# Nanobody mutations against a pentatricopeptide repeat protein

The target is a pentatricopeptide repeat-containing protein from asterids.

Target sequence: MDFKLRNFDSAPYTIWLIGLCQAGRSEEALKIFNILEECGINVSPPSCVMLIRNLCREQNLDQAMDIFLYTLEKGFMLMPRICNQLLKCLLCSQGKAKHALDLVNRMKSMGYDLDSCLHQTTKFLLRGHWNTREMENASPGQTL

Starting nanobody, numbered sequentially along the chain: EVQLVESGGGLVQAGGSLRLSCVASGIDLQFSRLAWYRQPPGNERDWVATIKYVSKRYADSVKGRFTVSRDNAKNTLYLQMNSLEPEDTATYYCWDESHNIWGQGTLVTVSS

Co-folded model of the target and the binder:
Amino acid sequence: MDFKLRNFDSAPYTIWLIGLCQAGRSEEALKIFNILEECGINVSPPSCVMLIRNLCREQNLDQAMDIFLYTLEKGFMLMPRICNQLLKCLLCSQGKAKHALDLVNRMKSMGYDLDSCLHQTTKFLLRGHWNTREMENASPGQTL
Amino acid sequence: EVQLVESGGGLVQAGGSLRLSCVASGIDLQFSRLAWYRQPPGNERDWVATIKYVSKRYADSVKGRFTVSRDNAKNTLYLQMNSLEPEDTATYYCWDESHNIWGQGTLVTVSS
Repeated sequence: MDFKLRNFDSAPYTIWLIGLCQAGRSEEALKIFNILEECGINVSPPSCVMLIRNLCREQNLDQAMDIFLYTLEKGFMLMPRICNQLLKCLLCSQGKAKHALDLVNRMKSMGYDLDSCLHQTTKFLLRGHWNTREMENASPGQTL
Repeated sequence: EVQLVESGGGLVQAGGSLRLSCVASGIDLQFSRLAWYRQPPGNERDWVATIKYVSKRYADSVKGRFTVSRDNAKNTLYLQMNSLEPEDTATYYCWDESHNIWGQGTLVTVSS
């Protein structure tokens, strides 16, 4: 039934996805995301930003990373604020520092200006928000 | 060294179910485009399913019966196979497109 779904107006689904994010219903928003993707309809950058932001607030970082990686695959350049929010969440989460590094490397290959994108993350590090023990216990490949 | 190791294959009767596992080491599967392929006896490898981040795609012959999934904590790719048919008999391989690495394969035999 993929053909039938491709013929209908996707704007109501995009509005619905954003509304679900605003209501804190990220699991339902992800279902709409998957429907649009299965139909071959690109999920809009504003929808991706809303998803990433709410998933980060819910500490659902694996799914937030999946949405961000989706944006990289589609060539969407997201605003530095959301990039830094995700990176900070990853760096503060146990066992996720390597993921933050891998993400930064992918952002670099996509043409992000890492100096401007990482500015808030650098301030976060300088203020000592990092747990030094967590960084020392990270896998050998997890460095910043 | 990057490795992919499949398991969970075996003999099953038609209509049955199996879950295949593909455990990765040396890479993080979340950052990879991953796929399942199968090679029926004496034939070429056929695409079965792909998982890329949030996106999942399936060959028409398995749609509705097979489900691909990823467990990031275990660094494992899964293929849940339901309503198996004799035509599903094949060696199943996982593939990491990002590194162009194949697993060794796991044999699935579906008897009538």

All structures and effects on binding described here are computed predictions, not laboratory measurements.

## Y53E/R57N

What does Y53E/R57N, in the binder's CDR2 loop, do to the starting design?

Result: Computed binding goes down sharply. Binder Y53 originally lies against target D66, L69 and E73 and hydrogen-bonds to target R106, while binder R57 grazes target E37. The candidate has no reliable pose, perhaps because glutamate brings negative charge to an acidic patch.

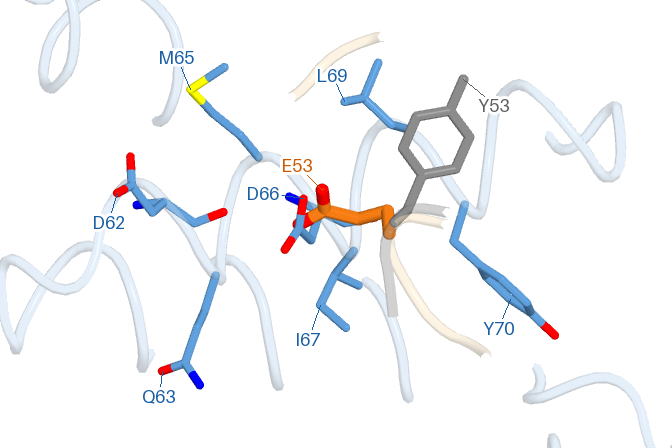
Y53E is overlaid on the earlier pose near target D66, L69 and Y70, with the old side chain gray, the new one orange and target residues blue. Here and below, any dashes link polar atoms that lie close in one sampled model; a bond that most other predictions lack is treated as absent in the text.

## Q30M/K52H/Y53K

How does Q30M/K52H/Y53K, spanning CDR1 and CDR2, fare?

Result: Predicted affinity is much lower, and the binder's placement is uncertain. Methionine cannot reproduce binder Q30's hydrogen bonds to target D66 and the backbone of target D62. Histidine is a poor substitute in binder K52's salt bridge with target E73, and the Y53 ring is gone too.

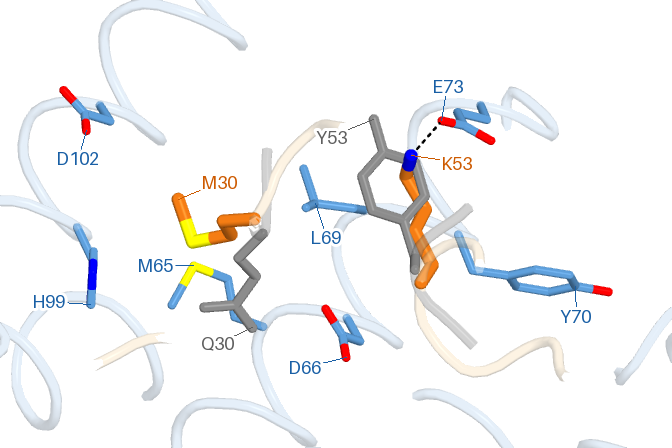
Y53K and Q30M appear with target M65, D66, L69 and E73.

## K52R/Y53W

What follows from K52R/Y53W, which keeps a positive charge and an aromatic ring?

Result: The pair is predicted to be harmless but no real gain, so the starting design remains the current lead. Binder R52 retains the salt bridge to target E73. Binder W53 covers target D66, L69 and E73 without tyrosine's hydrogen bond to target R106, suggesting that the ring matters more than the hydroxyl.

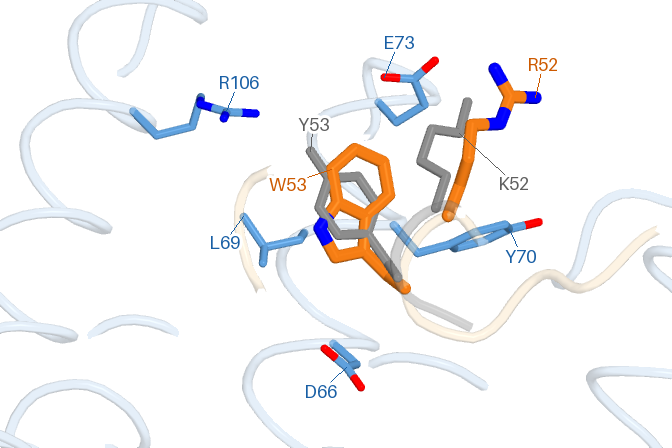
Y53W and K52R are shown with target D66, L69, E73 and R106.

## Q30T/S32Y

How does CDR1 respond to Q30T/S32Y?

Result: These mutations are expected to hurt badly, and no dependable complex emerges. Threonine may be too short to reach target D62 and D66 as glutamine does. Binder S32 has no consistent target contact, but a bulky tyrosine there could disturb the loop.

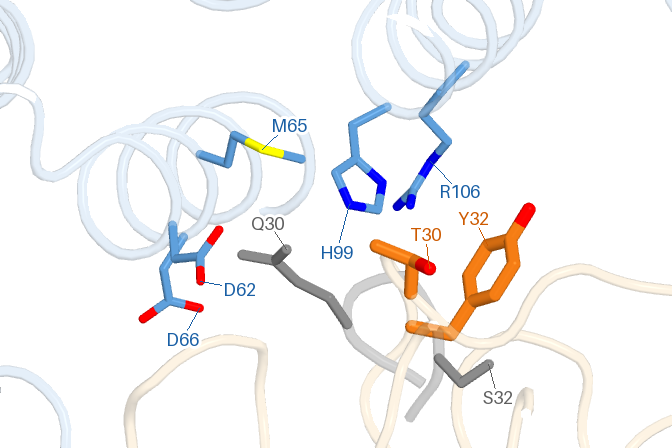
Q30T and S32Y are drawn with target D62, M65 and D66.

## F31H/V54I/S55Y

What is the effect of F31H/V54I/S55Y?

Result: Computed binding drops steeply, leaving the pose unresolved. Binder F31 nestles among target M65, L69, H99, D102, L103 and R106, a partly hydrophobic site that may suit polar histidine poorly. The other mutations enlarge binder V54, which rests on target F33, D66 and I67, and binder S55, which hydrogen-bonds to target E37.

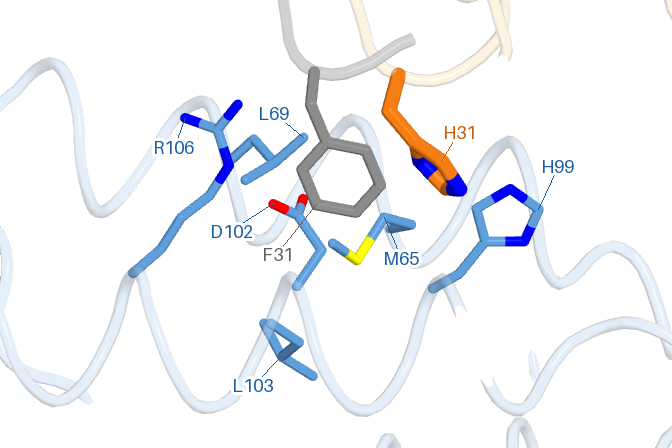
F31H is shown among target M65, L69, H99 and L103.

## F31W/S55E

Does F31W/S55E change predicted affinity?

Result: Predicted affinity is lower, with no trustworthy pose to explain why. Tryptophan may be too large for the site around target M65 and L103, and binder E55 could repel target E37, the serine's former partner.

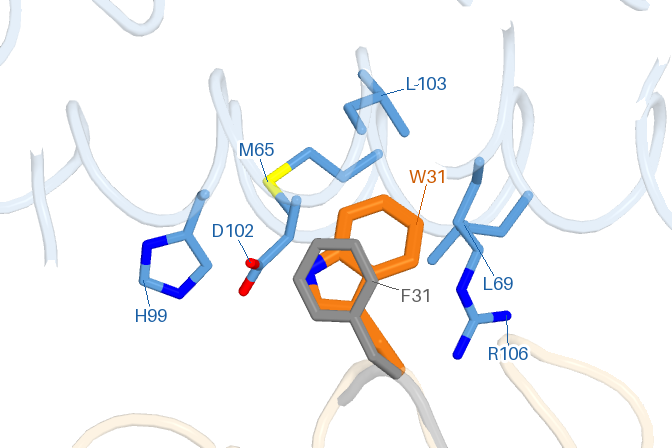
F31W is overlaid on the earlier pose beside target M65, L69, L103 and R106.

## F31L/Y53F

What happens when F31L/Y53F trims both side chains?

Result: Computed binding goes down. Binder L31 lacks phenylalanine's contacts with target M65, L69 and L103, and binder F53 loses target D66 and the hydrogen bond to target R106. Binder R33 gains a salt bridge to target E73, and binder D28 no longer crowds the like-charged target D102, but this apparently does not compensate.

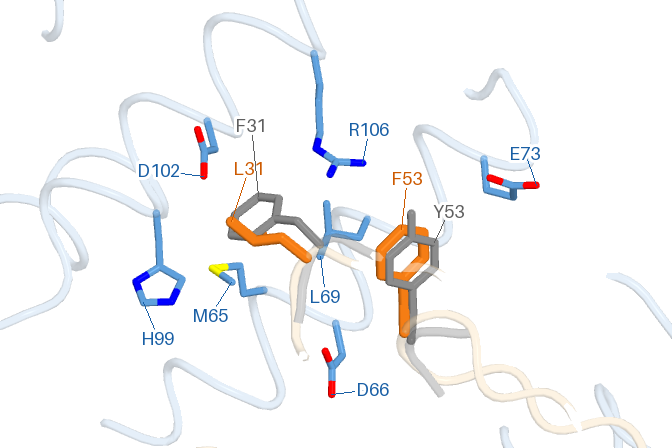
F31L and Y53F appear with target L69, E73, H99 and D102.

## D28T/F31L/S98T

What happens when D28T/F31L/S98T alters CDR1 and CDR3?

Result: Predicted affinity is much higher, and this candidate becomes the current lead. Binder D28 hydrogen-bonds to target H99 but sits near acidic target D102. Neutral T28 instead hydrogen-bonds to target K98 and D102 while resting against target H99.

Binder L31 contacts target M65, D102 and L103 and keeps the backbone hydrogen bond to target R106. Binder T98 only brushes that arginine, and binder R33 pairs with target E73. Since the previous candidate also has F31L and that salt bridge, T28 is a plausible contributor, though its effect is not isolated.

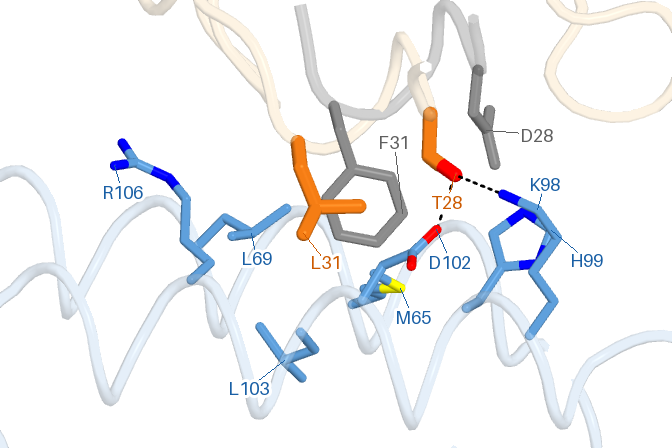
F31L and D28T are shown with target M65, K98, H99 and D102.

## Y53D/S55T

With D28T/F31L/S98T carried forward, how does Y53D/S55T fare?

Result: The pair is predicted to be very harmful, and the binder cannot be placed reliably. Threonine could preserve serine's hydrogen bond to target E37, so suspicion falls more on the aspartate replacing a ring beside acidic target D66 and E73.

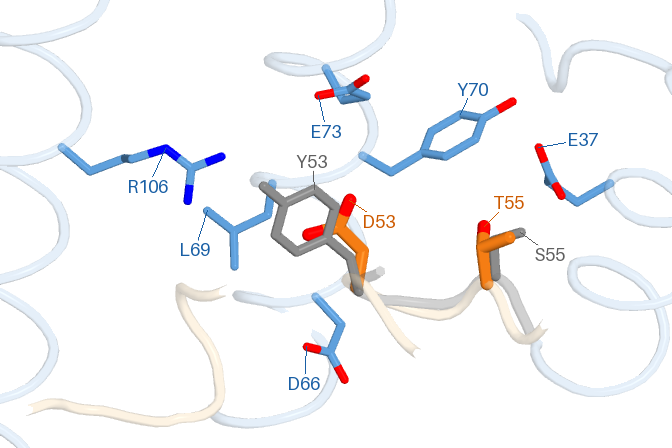
Y53D and S55T are drawn with target E37, D66 and E73.

## Y53D/T98S

What does Y53D/T98S do to the current lead?

Result: Computed binding goes far down, with no settled pose. Binder T98 has little contact to lose. The aspartate shared with the previous candidate is the likelier cause, through lost packing on target L69 and repulsion from the neighboring acids.

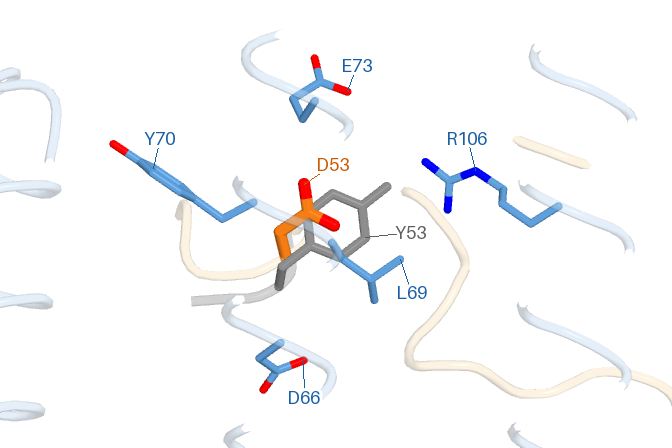
Y53D appears beside target D66, L69 and E73.

## R33P/Y53E/T98D

How does the shift in charge from R33P/Y53E/T98D play out?

Result: Predicted affinity is far lower, and the binding geometry is unclear. Proline removes binder R33's salt bridge to target E73 and may distort the backbone, while binder E53 would face acidic residues. Any attraction between binder D98 and target R106 seems insufficient.

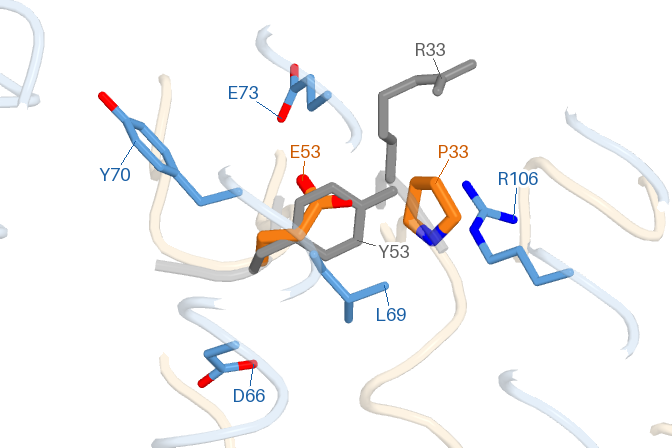
Y53E and R33P are shown with target D66, E73 and R106.

## Q30G/L31F

What comes of Q30G/L31F, which shrinks one CDR1 residue and enlarges the next?

Result: The combination is expected to hurt greatly. Binder G30 merely skims target D66 and L69, losing glutamine's hydrogen bonds and its packing against target M65. Binder F31 reaches target L69 but gives up target M65 and the backbone bond to target R106. The loop probably loses much of its anchoring.

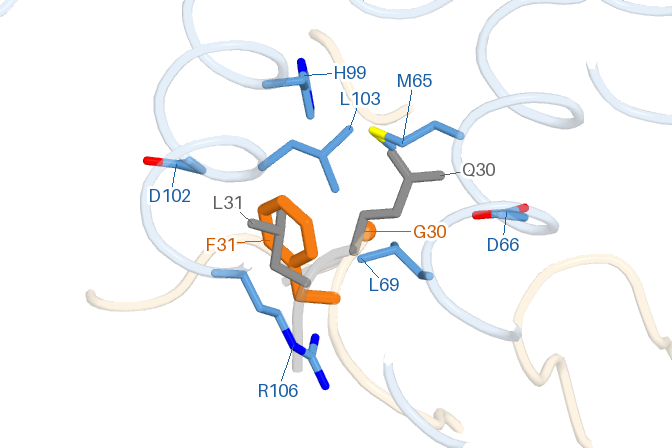
L31F and Q30G are drawn with target M65, D66, L69 and R106.

## L31K/R33Y/Y53F

How does L31K/R33Y/Y53F compare with the current lead?

Result: Computed binding falls a long way, and no credible pose is found. Lysine would put a charge near hydrophobic target M65 and L103. Binder Y33 cannot form a salt bridge with target E73, and binder F53 lacks the hydroxyl that bonds to target R106. These effects cannot be separated here.

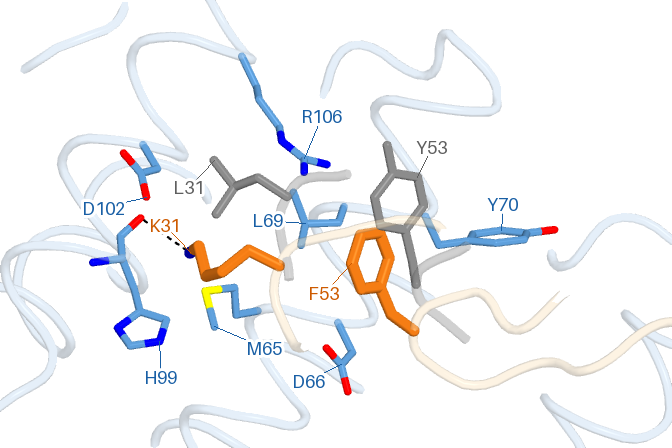
L31K and Y53F appear with target M65, D66, L69 and D102.

## L31F/Y53W

What do the larger side chains of L31F/Y53W bring?

Result: Predicted affinity is lower. Binder F31 trades target M65 for target L69 and H99, while binder W53 keeps tyrosine's packing partners. Both positions lose their hydrogen bonds to target R106, which may outweigh binder K52's regained salt bridge with target E73.

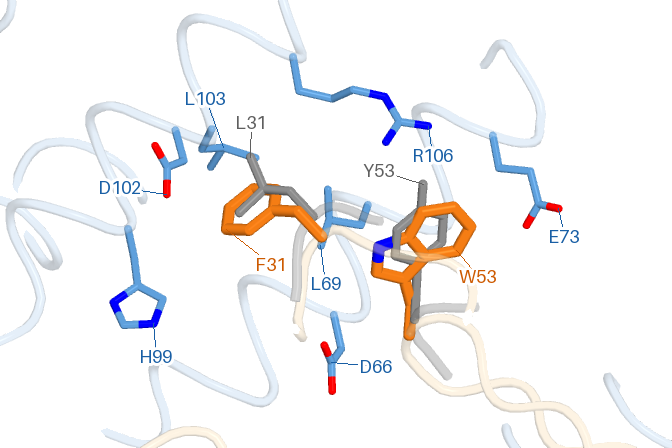
L31F and Y53W are shown with target L69, E73, H99 and R106.

## Y53F/S55I

What does removing hydroxyl groups through Y53F/S55I do?

Result: Computed binding goes up, making this candidate the current lead. Binder F53 still lies against target D66, L69 and E73, without the bond to target R106. Binder I55 exchanges serine's hydrogen bond to target E37 for packing across target F33, N34 and E37. That broader contact may explain the gain, even as binder L31 slips away from target L103.

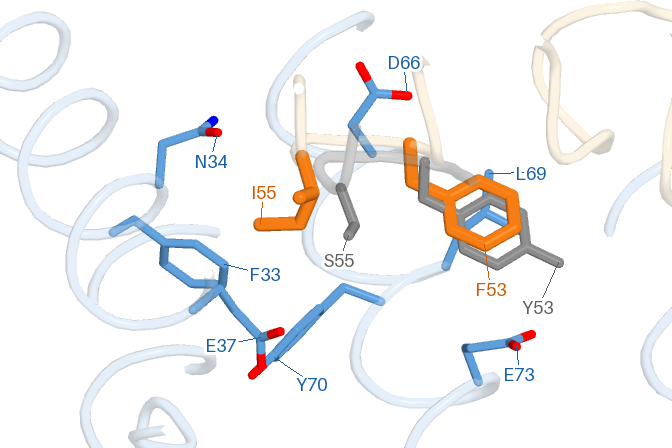
Y53F and S55I are drawn with target F33, N34, E37 and L69.

## F53L/K56D

With Y53F/S55I also carried forward, what is the effect of F53L/K56D?

Result: The mutations are predicted to be highly harmful, leaving the binder's position in doubt. Leucine may not match the ring's flat contact with target D66, L69 and E73. Binder K56 bonds to target N34 through its own backbone, which aspartate could also do, but a negative charge may be unwelcome near target E37 and E38.

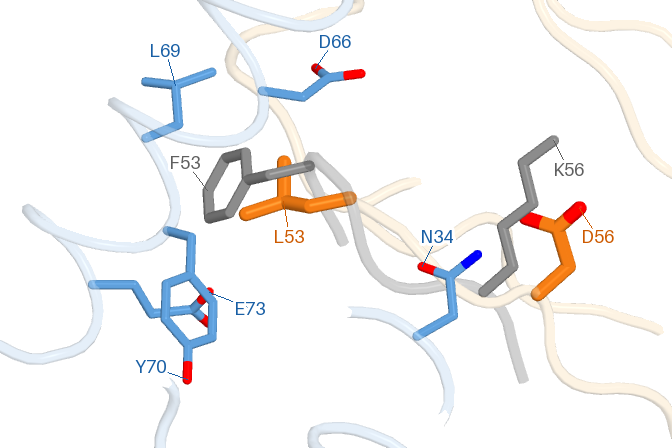
F53L and K56D appear with target N34, D66, L69 and E73.

## L31F/I55F/T98R

How does L31F/I55F/T98R, which adds bulk to every CDR, fare?

Result: Computed binding goes down. Binder F31 adds target L69 and L103, and binder F55 adds target Y70. However, binder R98 approaches the like-charged target R106, and hydrogen bonds disappear between binder T28 and target K98 and between binder R57 and the target E37 backbone. The extra packing seems not to cover these costs.

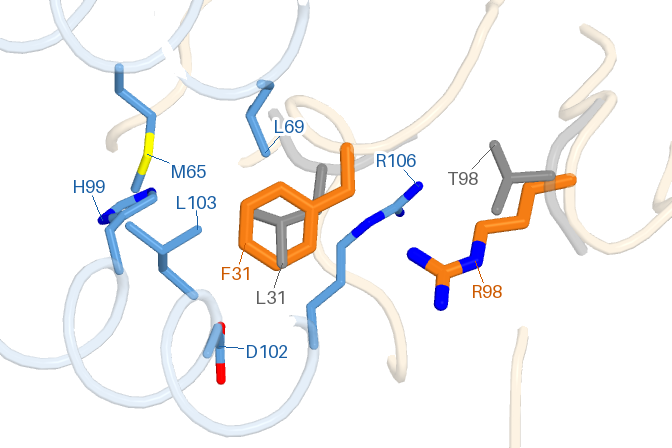
L31F and T98R are shown with target M65, L69, L103 and R106.

## F53W/I55L/T98S

What follows from the conservative mutations F53W/I55L/T98S?

Result: Together they are expected to hurt, so the current lead stands. Binder W53 keeps the same partners, binder L55 swaps target N34 for target Y70, and binder S98 loses a faint contact with target R106. Binder L31 regains target L103, and binder K52 again pairs with target E73. These mixed changes do not clearly explain the decline.

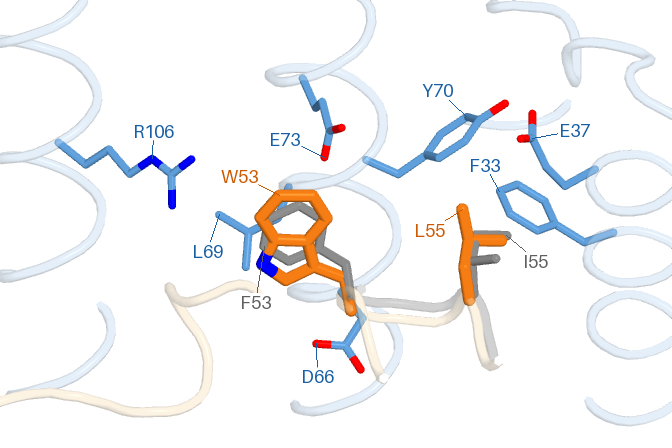
F53W and I55L are drawn with target F33, E37, Y70 and E73.

## The final design: D28T/F31L/Y53F/S55I/S98T

The best design overall combines D28T/F31L/S98T with Y53F/S55I, and its predicted affinity is much higher than that of the start.

Final sequence: EVQLVESGGGLVQAGGSLRLSCVASGITLQLSRLAWYRQPPGNERDWVATIKFVIKRYADSVKGRFTVSRDNAKNTLYLQMNSLEPEDTATYYCWDETHNIWGQGTLVTVSS

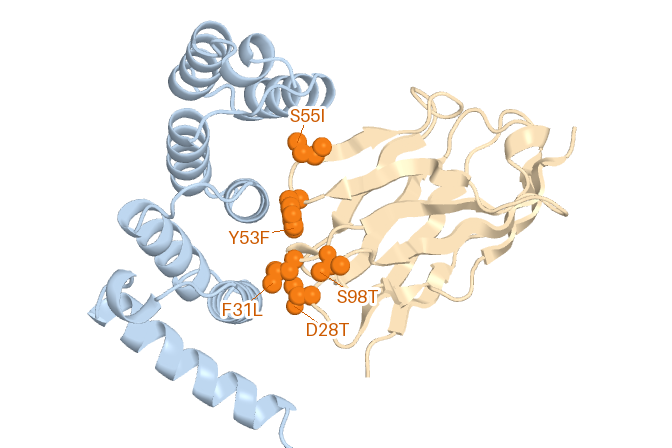
The whole final complex shows the target in pale blue and the binder in pale orange, with side chains that differ from the start as orange spheres.

## What this target wants from a binder

The predictions favor an interface carried by CDR1 and CDR2, with little from CDR3. Every candidate combines mutations, so preferences at single positions are inferences.

In CDR1, they favor a small, neutral hydrogen-bonding residue at 28, facing target K98 and D102, and glutamine at 30, reaching target D62 and D66. Position 31 suits a hydrophobic side chain near target M65, preferably leucine when binder T28 is present. Binder R33 supplies a positive partner for target E73.

In CDR2, they favor an aromatic ring at 53 over target D66, L69 and E73, with the branched hydrophobic V54 and I55 of the binder against target F33. The binder's framework adds salt bridges from K63 to target E38 and from R70 to target D66, plus a hydrogen bond from N72 to target D62.

The predictions argue against charge at binder position 53, polar or very large residues at 31, replacing Q30 or R33, and, more tentatively, acids at 55 or 56. They also favor judging mutations in context: F31L/Y53F lowers computed binding in the starting nanobody, yet both mutations belong to the final design.